Mutating a minibinder against a Dictyostelium ASH domain protein

The target was the abnormal spindle-like microcephaly-associated protein ASH domain-containing protein from Dictyostelium.

Target sequence: MENSLIQAEPTKLNFSQNNNKANITITNNGLDLVDLELQIKGDCGSFKIPYLRGDQNICETSKPGTIPLSPQEHQLFYIYYEPTSTPLSSTQAELELKYKDSISRKPISISIPLIIS

Starting minibinder sequence: QLSEREQRRLARYEYREFKNYYYREYWQPDEQEIQSILQYFRNILRKNGISSRIIQRFLRRLKRLLQ

Structure prediction before any mutation:
Amino acid sequence: MENSLIQAEPTKLNFSQNNNKANITITNNGLDLVDLELQIKGDCGSFKIPYLRGDQNICETSKPGTIPLSPQEHQLFYIYYEPTSTPLSSTQAELELKYKDSISRKPISISIPLIIS
Amino acid sequence: QLSEREQRRLARYEYREFKNYYYREYWQPDEQEIQSILQYFRNILRKNGISSRIIQRFLRRLKRLLQ
Repeated sequence: MENSLIQAEPTKLNFSQNNNKANITITNNGLDLVDLELQIKGDCGSFKIPYLRGDQNICETSKPGTIPLSPQEHQLFYIYYEPTSTPLSSTQAELELKYKDSISRKPISISIPLIIS
Repeated sequence: QLSEREQRRLARYEYREFKNYYYREYWQPDEQEIQSILQYFRNILRKNGISSRIIQRFLRRLKRLLQ
């Protein structure tokens, strides 16, 4: 039985023409350092986290954005919605948070819908 | 195990990469967003074995850039 120690708040993010920036807080409630991987999946080209270290293309599974998160720390991220054309009317993207459980070593994934309305 | 010289070199590299390729002059982050960016880089540098003194110097420089 595995316990998720990484928590995300909120559990979904909403974007629109008048609200093209949203934030999310990710907290490590465990006792060990976690290497958290972030990716945007689906229709991800319209979404950006402009300061995340790594390859600029966080849509690519081979080069995810990463952040080390120490025990009891939280990290606030801002995600920008910058569509190149007509805004989408429904969610076709998600922020995926991945890490390995410190005890079981199993990969754990948390999915945060990115909702355009 | 990084020497102090290597630590300074890595910190300078991270600052240059951010300033040259990720930072945009039209970007006006508010104070909360600035703090989140500082925390992100604190964690990156700490994982790479950078001392607190060098990290604080980096963060002061980065904060000035973002303000």

Every structure and binding outcome described here came from computation, and none was measured in an experiment.

The first variant, Glu33Asp + Tyr40Arg + Asn43Arg, was predicted to impair binding severely relative to the starting design, which served as the baseline. The model could not place it reliably on the target. All the mutations lay in the binder's second helix, where Glu33 had formed a salt bridge with target Lys21 and rested against target Tyr78 and Tyr80, hydrogen bonding to the latter. Binder Tyr40 had nestled among target Tyr51, Leu52 and Ile67, and binder Asn43 had touched target Pro68. A shorter acid and new positive charges beside nonpolar groups were all plausible liabilities.

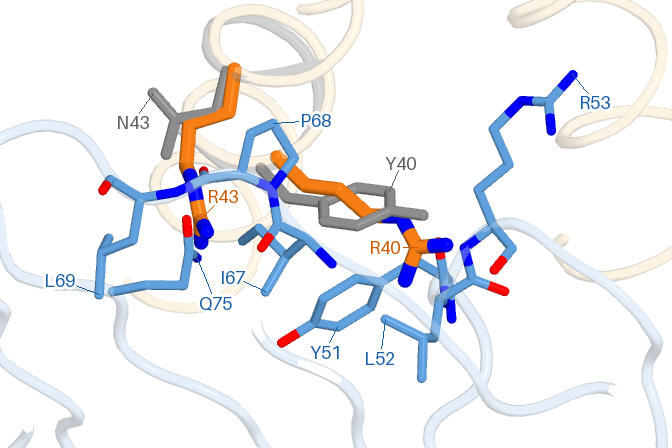
Tyr40Arg and Asn43Arg are laid onto the baseline pose near target Tyr51, Leu52, Ile67 and Pro68, with old side chains in gray, new ones in orange and target residues in blue. Only one of the repeated predictions is pictured each time, with dashes for its possible hydrogen bonds; only those that persist from model to model count as bonds in the text.

Gln32Tyr + Glu33Val + Phe41Trp also had a strongly negative predicted effect and gave no trustworthy complex. In the second helix, binder Gln32 had lain against target Leu76 and hydrogen bonded to target Tyr78, while binder Phe41 had only grazed target Tyr51. Valine could not reproduce the polar bonds of binder Glu33, though the added aromatic bulk may also have contributed.

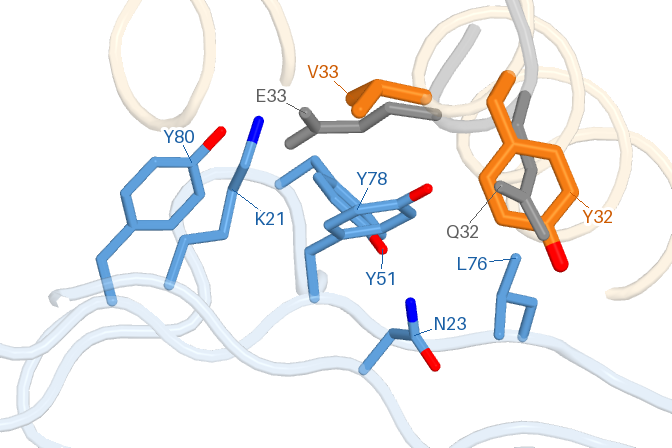
Glu33Val and Gln32Tyr are overlaid on the baseline pose beside target Lys21, Leu76, Tyr78 and Tyr80.

Glu14Asp + Ser36Phe + Lys47Phe was far less likely to bind, by the model, and its placement was uncertain. Binder Glu14, in the first helix, had paired with target Arg53, and binder Lys47, in the second, with target Asp35. Binder Ser36 had sat close against a target strand, at Gln75 and Leu76. Phenylalanine may have crowded that strand, but the variant also shortened one charged partner and removed another.

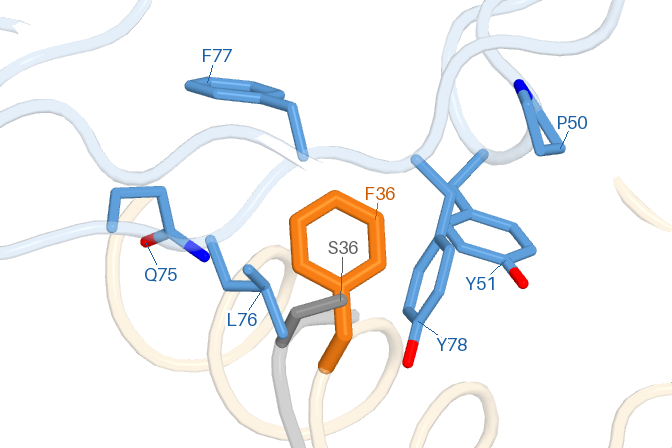
Ser36Phe is shown near target Tyr51, Gln75, Leu76 and Tyr78.

Phe18Arg was predicted to be highly damaging on its own, leaving no dependable binding pose. Phe18, in the binder's first helix, had leaned on target Tyr51. This patch probably needed a nonpolar partner, and arginine may also have been repelled by target Arg53.

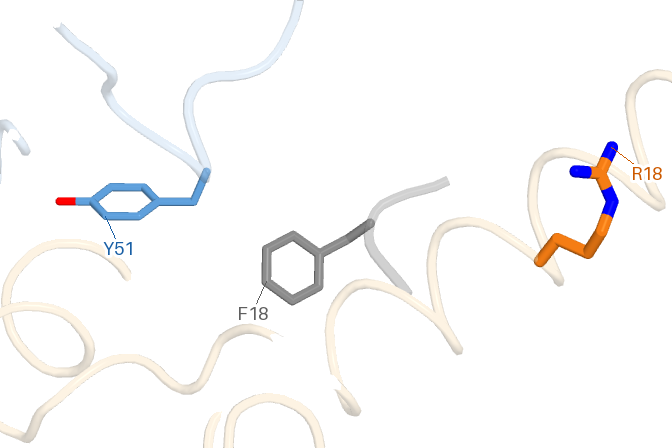
Phe18Arg is superimposed on the baseline pose next to target Tyr51.

Glu17His + Trp27Tyr + Asn48Asp was predicted to improve binding and became the new baseline. In the loop between the binder's helices, Trp27 had contacted target Pro50 and Tyr51 and hydrogen bonded to target Tyr80; the smaller Tyr27 rested on Pro50 and Tyr80. Binder Asn48, in the second helix, had lacked a consistent partner, whereas Asp48 formed a salt bridge with target Arg53. Binder Ile44 also moved from target Pro68 to Arg53, and position 17 made no lasting contact in either form. The new charge pair was an attractive explanation, but no variant isolated it.

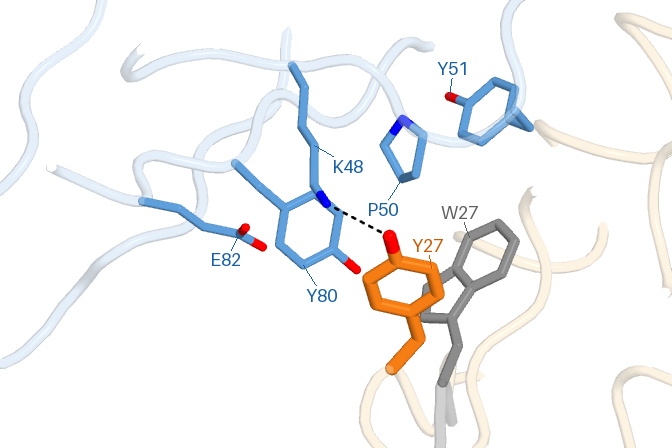
Trp27Tyr is shown with target Pro50, Tyr51, Tyr80 and Glu82.

For Phe18Met, the predicted effect was negative. The methionine did not hold the contact that phenylalanine had made with target Tyr51, which binder Tyr21 touched instead. Binder Glu14 lost its salt bridge to target Arg53, and binder Tyr22 came away from target Gln56. In this background, the flexible side chain seemed to anchor the first helix less well than the ring had.

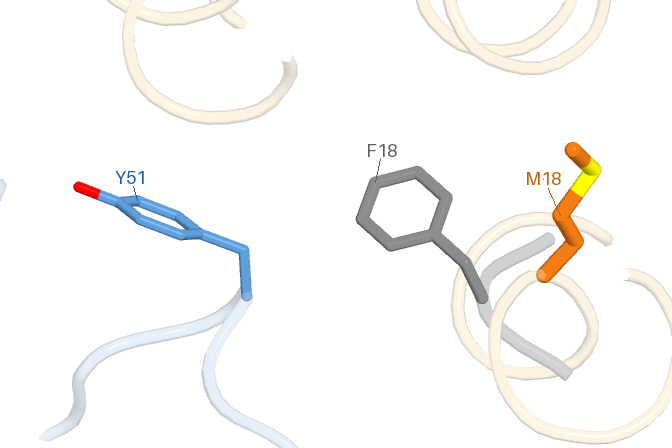
Phe18Met is shown beside target Tyr51.

Glu33Asp + Asn43Asp was predicted to impair binding greatly, and the model found no convincing arrangement for it. Aspartate kept the charge of binder Glu33 but was a carbon shorter, perhaps too short to reach target Lys21 and Tyr80. Binder Asn43 had been hydrogen bonding to target Glu73, so an acid there risked repulsion as well.

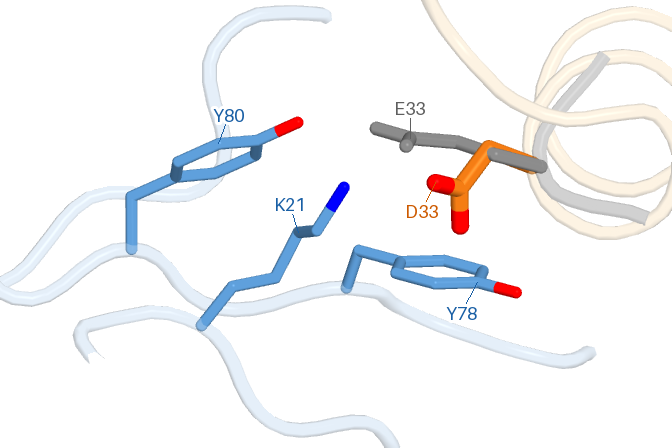
Glu33Asp is laid onto the baseline pose among target Lys21, Tyr78 and Tyr80.

With Ser36Gly, the binder was less likely to bind, by the model. Its backbone hydrogen bond to target Gln75 survived, but the packing against target Leu76 disappeared, and a new contact between binder Glu33 and target Lys21 did not compensate. Glycine has no side-chain carbon to offer a leucine and tends to destabilize helices, either of which could have mattered.

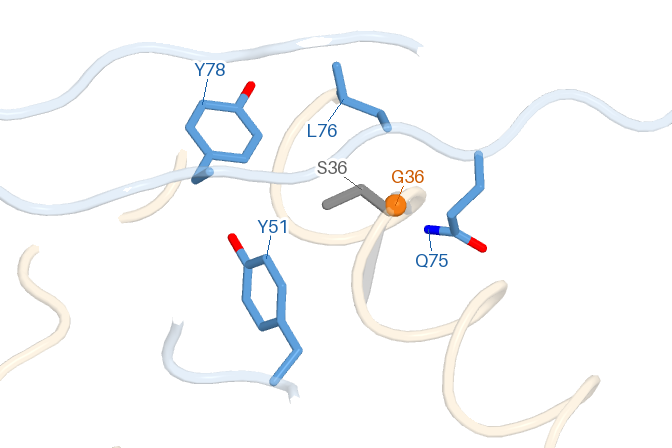
Ser36Gly is shown near target Gln75 and Leu76.

The prediction for Gln32Glu + Glu33Pro was strongly negative, with no credible docked structure. Glutamate placed a charge where binder Gln32 had met target Leu76 and Tyr78. Proline removed the acid that had paired with target Lys21 and, lacking a backbone amide hydrogen, may have distorted the binder's second helix.

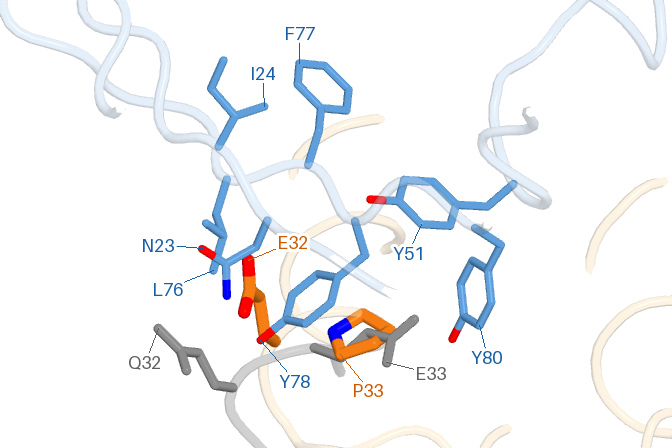
Glu33Pro and Gln32Glu are overlaid on the baseline pose near target Leu76, Tyr78 and Tyr80.

Glu14Val + Glu33Pro + Ile37Val was likewise predicted to be very damaging and could not be positioned with confidence. It removed the binder's acids facing target Arg53 and Lys21, and trimmed Ile37, which had reached from the second helix to target Tyr51. Alongside those lost charges, the cost of the smaller valine at 37 could not be judged.

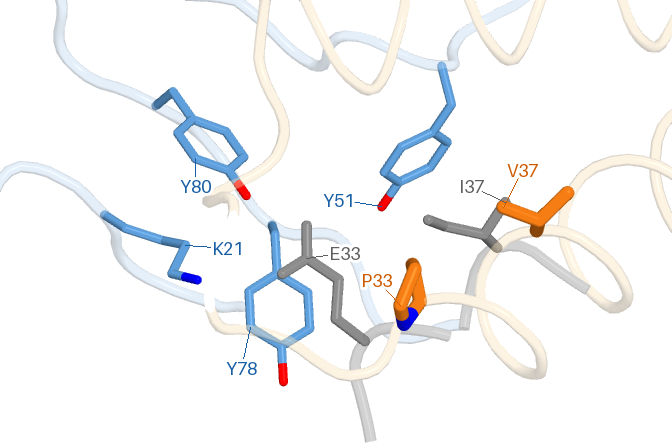
Glu33Pro and Ile37Val are superimposed on the baseline pose with target Lys21, Tyr51, Tyr78 and Tyr80.

Glu33Trp was predicted to impair binding, and its pose too was unreliable. This mutation tested position 33 by itself. A large ring might seem suited to target Tyr78 and Tyr80, but it could not form the salt bridge with target Lys21. Together with the earlier substitutions, this suggested that the site favored both the charge and the reach of glutamate.

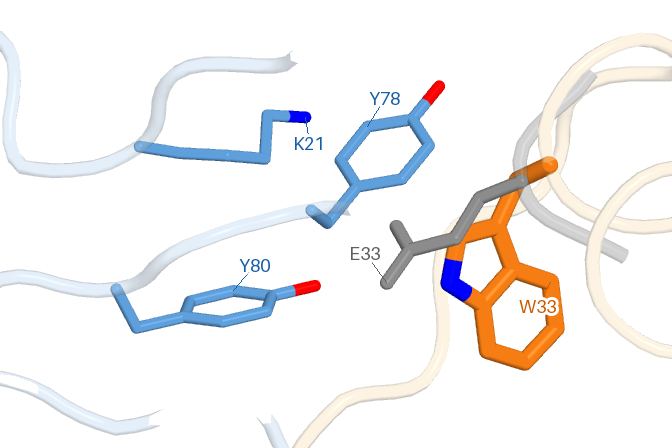
Glu33Trp is shown with target Lys21, Tyr78 and Tyr80.

Ser36Ala + Asn43Ser was predicted to be advantageous, and both mutations were carried into the baseline. Binder Ala36 kept the backbone hydrogen bond to target Gln75 and, unlike glycine, the contact with target Leu76. Binder Ser43 settled against target Ile67, where asparagine had touched target Pro68 and bonded to Glu73. Binder Gln39 lost its contact with target Gln75. The contacts did not clearly explain the gain, although alanine's preference for helices may have helped.

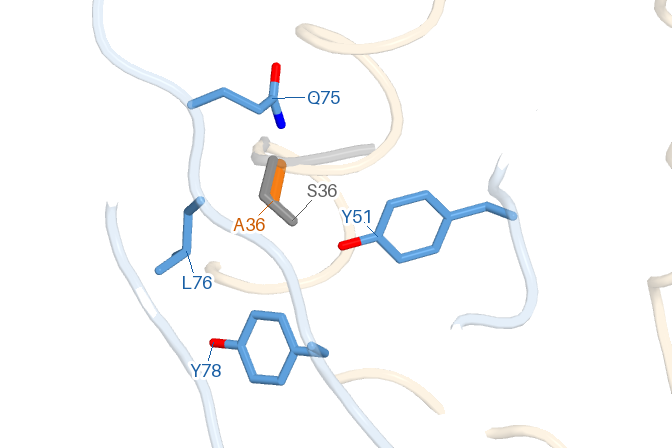
Ser36Ala is shown next to target Gln75 and Leu76.

Tyr22Phe + Asp30Glu + Tyr40Phe had a negative predicted effect. In the binder's loop, Tyr22 had contacted target Pro50 and Gln56 and hydrogen bonded to the backbone of Gly54, whereas Phe22 only brushed Pro50. Binder position 30 lost a marginal contact with target Tyr78. Binder Phe40 remained among target Tyr51, Leu52 and Ile67 and reached Phe77, but lost the hydrogen bond to the Arg53 backbone. Binder Ile44 and Asp48 also let go of that arginine. One or both tyrosine hydroxyls may have helped hold this target loop in place.

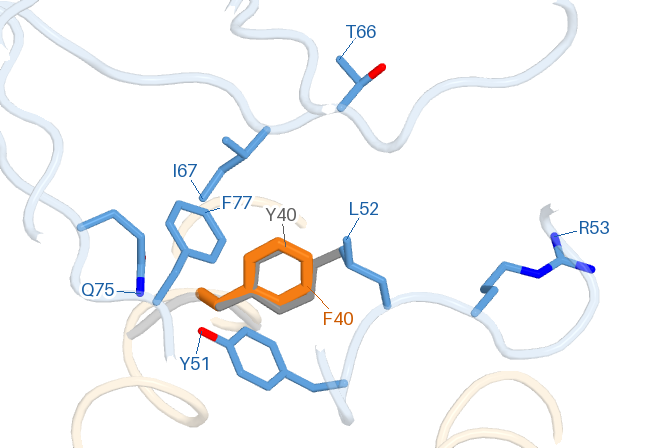
Tyr40Phe is shown among target Tyr51, Leu52, Arg53, Ile67 and Phe77.

Tyr40Val + Lys47Leu was much less likely to bind, by the model. Binder Val40 touched target Tyr51, Gln75 and Phe77 but no longer reached Leu52, Arg53 or Ile67. Binder Leu47 still lay on target Pro68, without lysine's salt bridge to Asp35, and binder Tyr22 lost its bond to target Gly54. New contacts elsewhere, including a salt bridge from binder Arg24 to target Glu82, apparently could not replace the large ring and the lysine's charge.

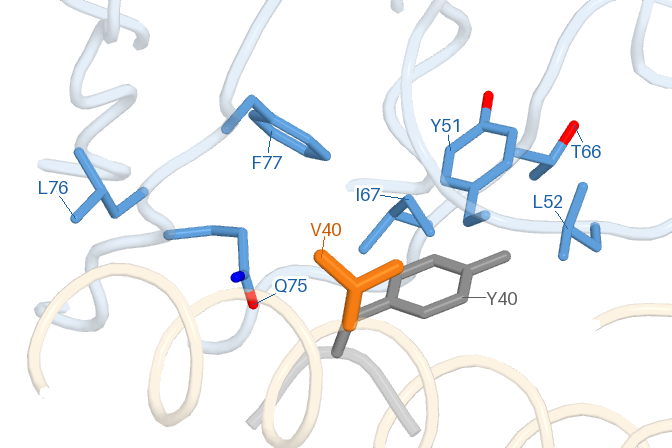
Tyr40Val is shown with target Tyr51, Leu52, Ile67, Gln75 and Phe77.

Phe18Met, now made on the baseline containing Ala36 and Ser43, was predicted to improve binding greatly and was adopted. This time methionine kept the contact with target Tyr51. Binder Tyr27 gained packing and a hydrogen bond with target Glu82, and binder Gln39 returned to target Gln75. Meanwhile, binder Tyr22 released target Gly54 and Gln56, and binder Tyr40 stopped packing against target Arg53. The two Phe18Met variants differed only at positions 36 and 43, so those residues may have allowed a pose that suited methionine. A mutation's predicted value could evidently reverse with its background.

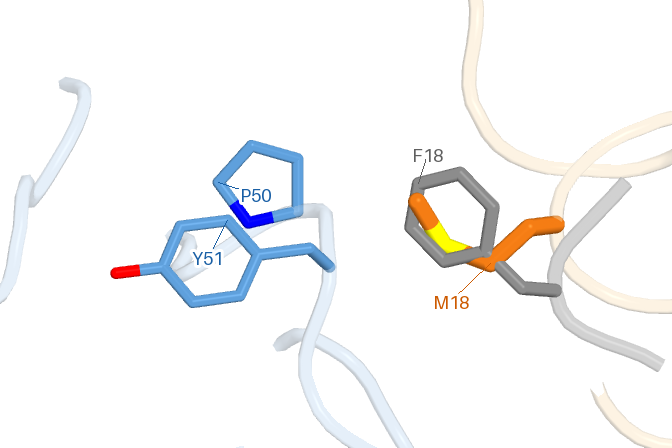
Phe18Met is shown beside target Pro50 and Tyr51.

Ser43Trp + Ile44Ser was predicted to be severely damaging. In the second helix, binder Trp43 extended serine's contacts with target Ile67 and Pro68 to Leu69, Glu73 and His74, while binder Ser44 hydrogen bonded to target Arg53 in place of isoleucine's packing. Farther away, binder Glu14 lost target Arg53, Met18 lost target Tyr51, and Tyr27 lost its bond to target Glu82. Binder His17 met target Arg53 and Gly54, but binder Arg16 also brought a like charge close to Arg53. The local gains seemed to come at the price of displacing the first helix.

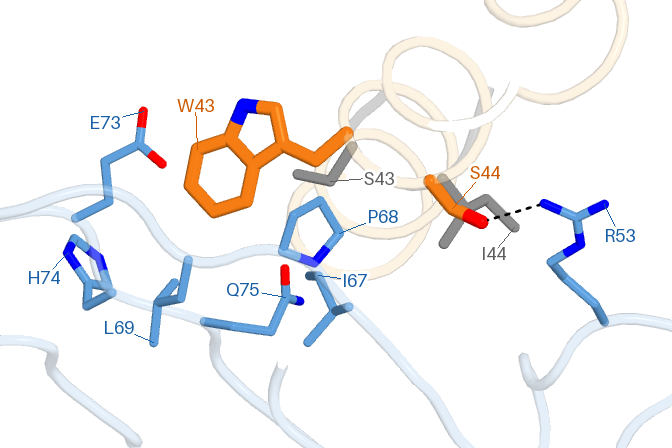
Ser43Trp and Ile44Ser are shown near target Arg53, Ile67, Pro68, Glu73 and His74.

The best design overall carried Glu17His + Phe18Met + Trp27Tyr + Ser36Ala + Asn43Ser + Asn48Asp. Its interface was modelled with confidence, and it was predicted to bind far better than the starting design.

Final minibinder sequence: QLSEREQRRLARYEYRHMKNYYYREYYQPDEQEIQAILQYFRSILRKDGISSRIIQRFLRRLKRLLQ

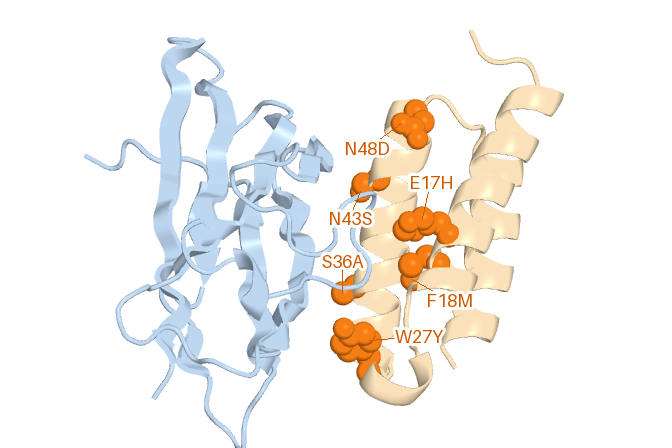
The whole final complex is shown with the target in pale blue, the binder in pale orange and side chains that differ from the start as orange spheres.

The predictions favored a binder that surrounded target Tyr51 with nonpolar and aromatic side chains: Met18, Tyr22, Ile37 and Tyr40, the last also hydrogen bonding to the target's Arg53 backbone. At binder position 18, the choice between methionine and phenylalanine depended on the background. Complementary charges accompanied this packing, with binder Glu33 facing target Lys21, Glu14 and Asp48 facing target Arg53, and Lys47 facing target Asp35. Binder Tyr27 covered target Pro50, Tyr80 and Glu82, and binder Gln32 met target Leu76 and Tyr78. Small residues suited binder positions 36 and 43, against target Leu76 and Ile67, with isoleucine at 44 beside target Arg53.

Single mutations argued against arginine at binder position 18, glycine at 36 and tryptophan at 33, where no tested replacement for glutamate fared well. With less certainty, because the mutations came in groups, the predictions also disfavored bulk at 36 or 43, loss of the tyrosines at 22 and 40, and removal of the charges at 14 and 47.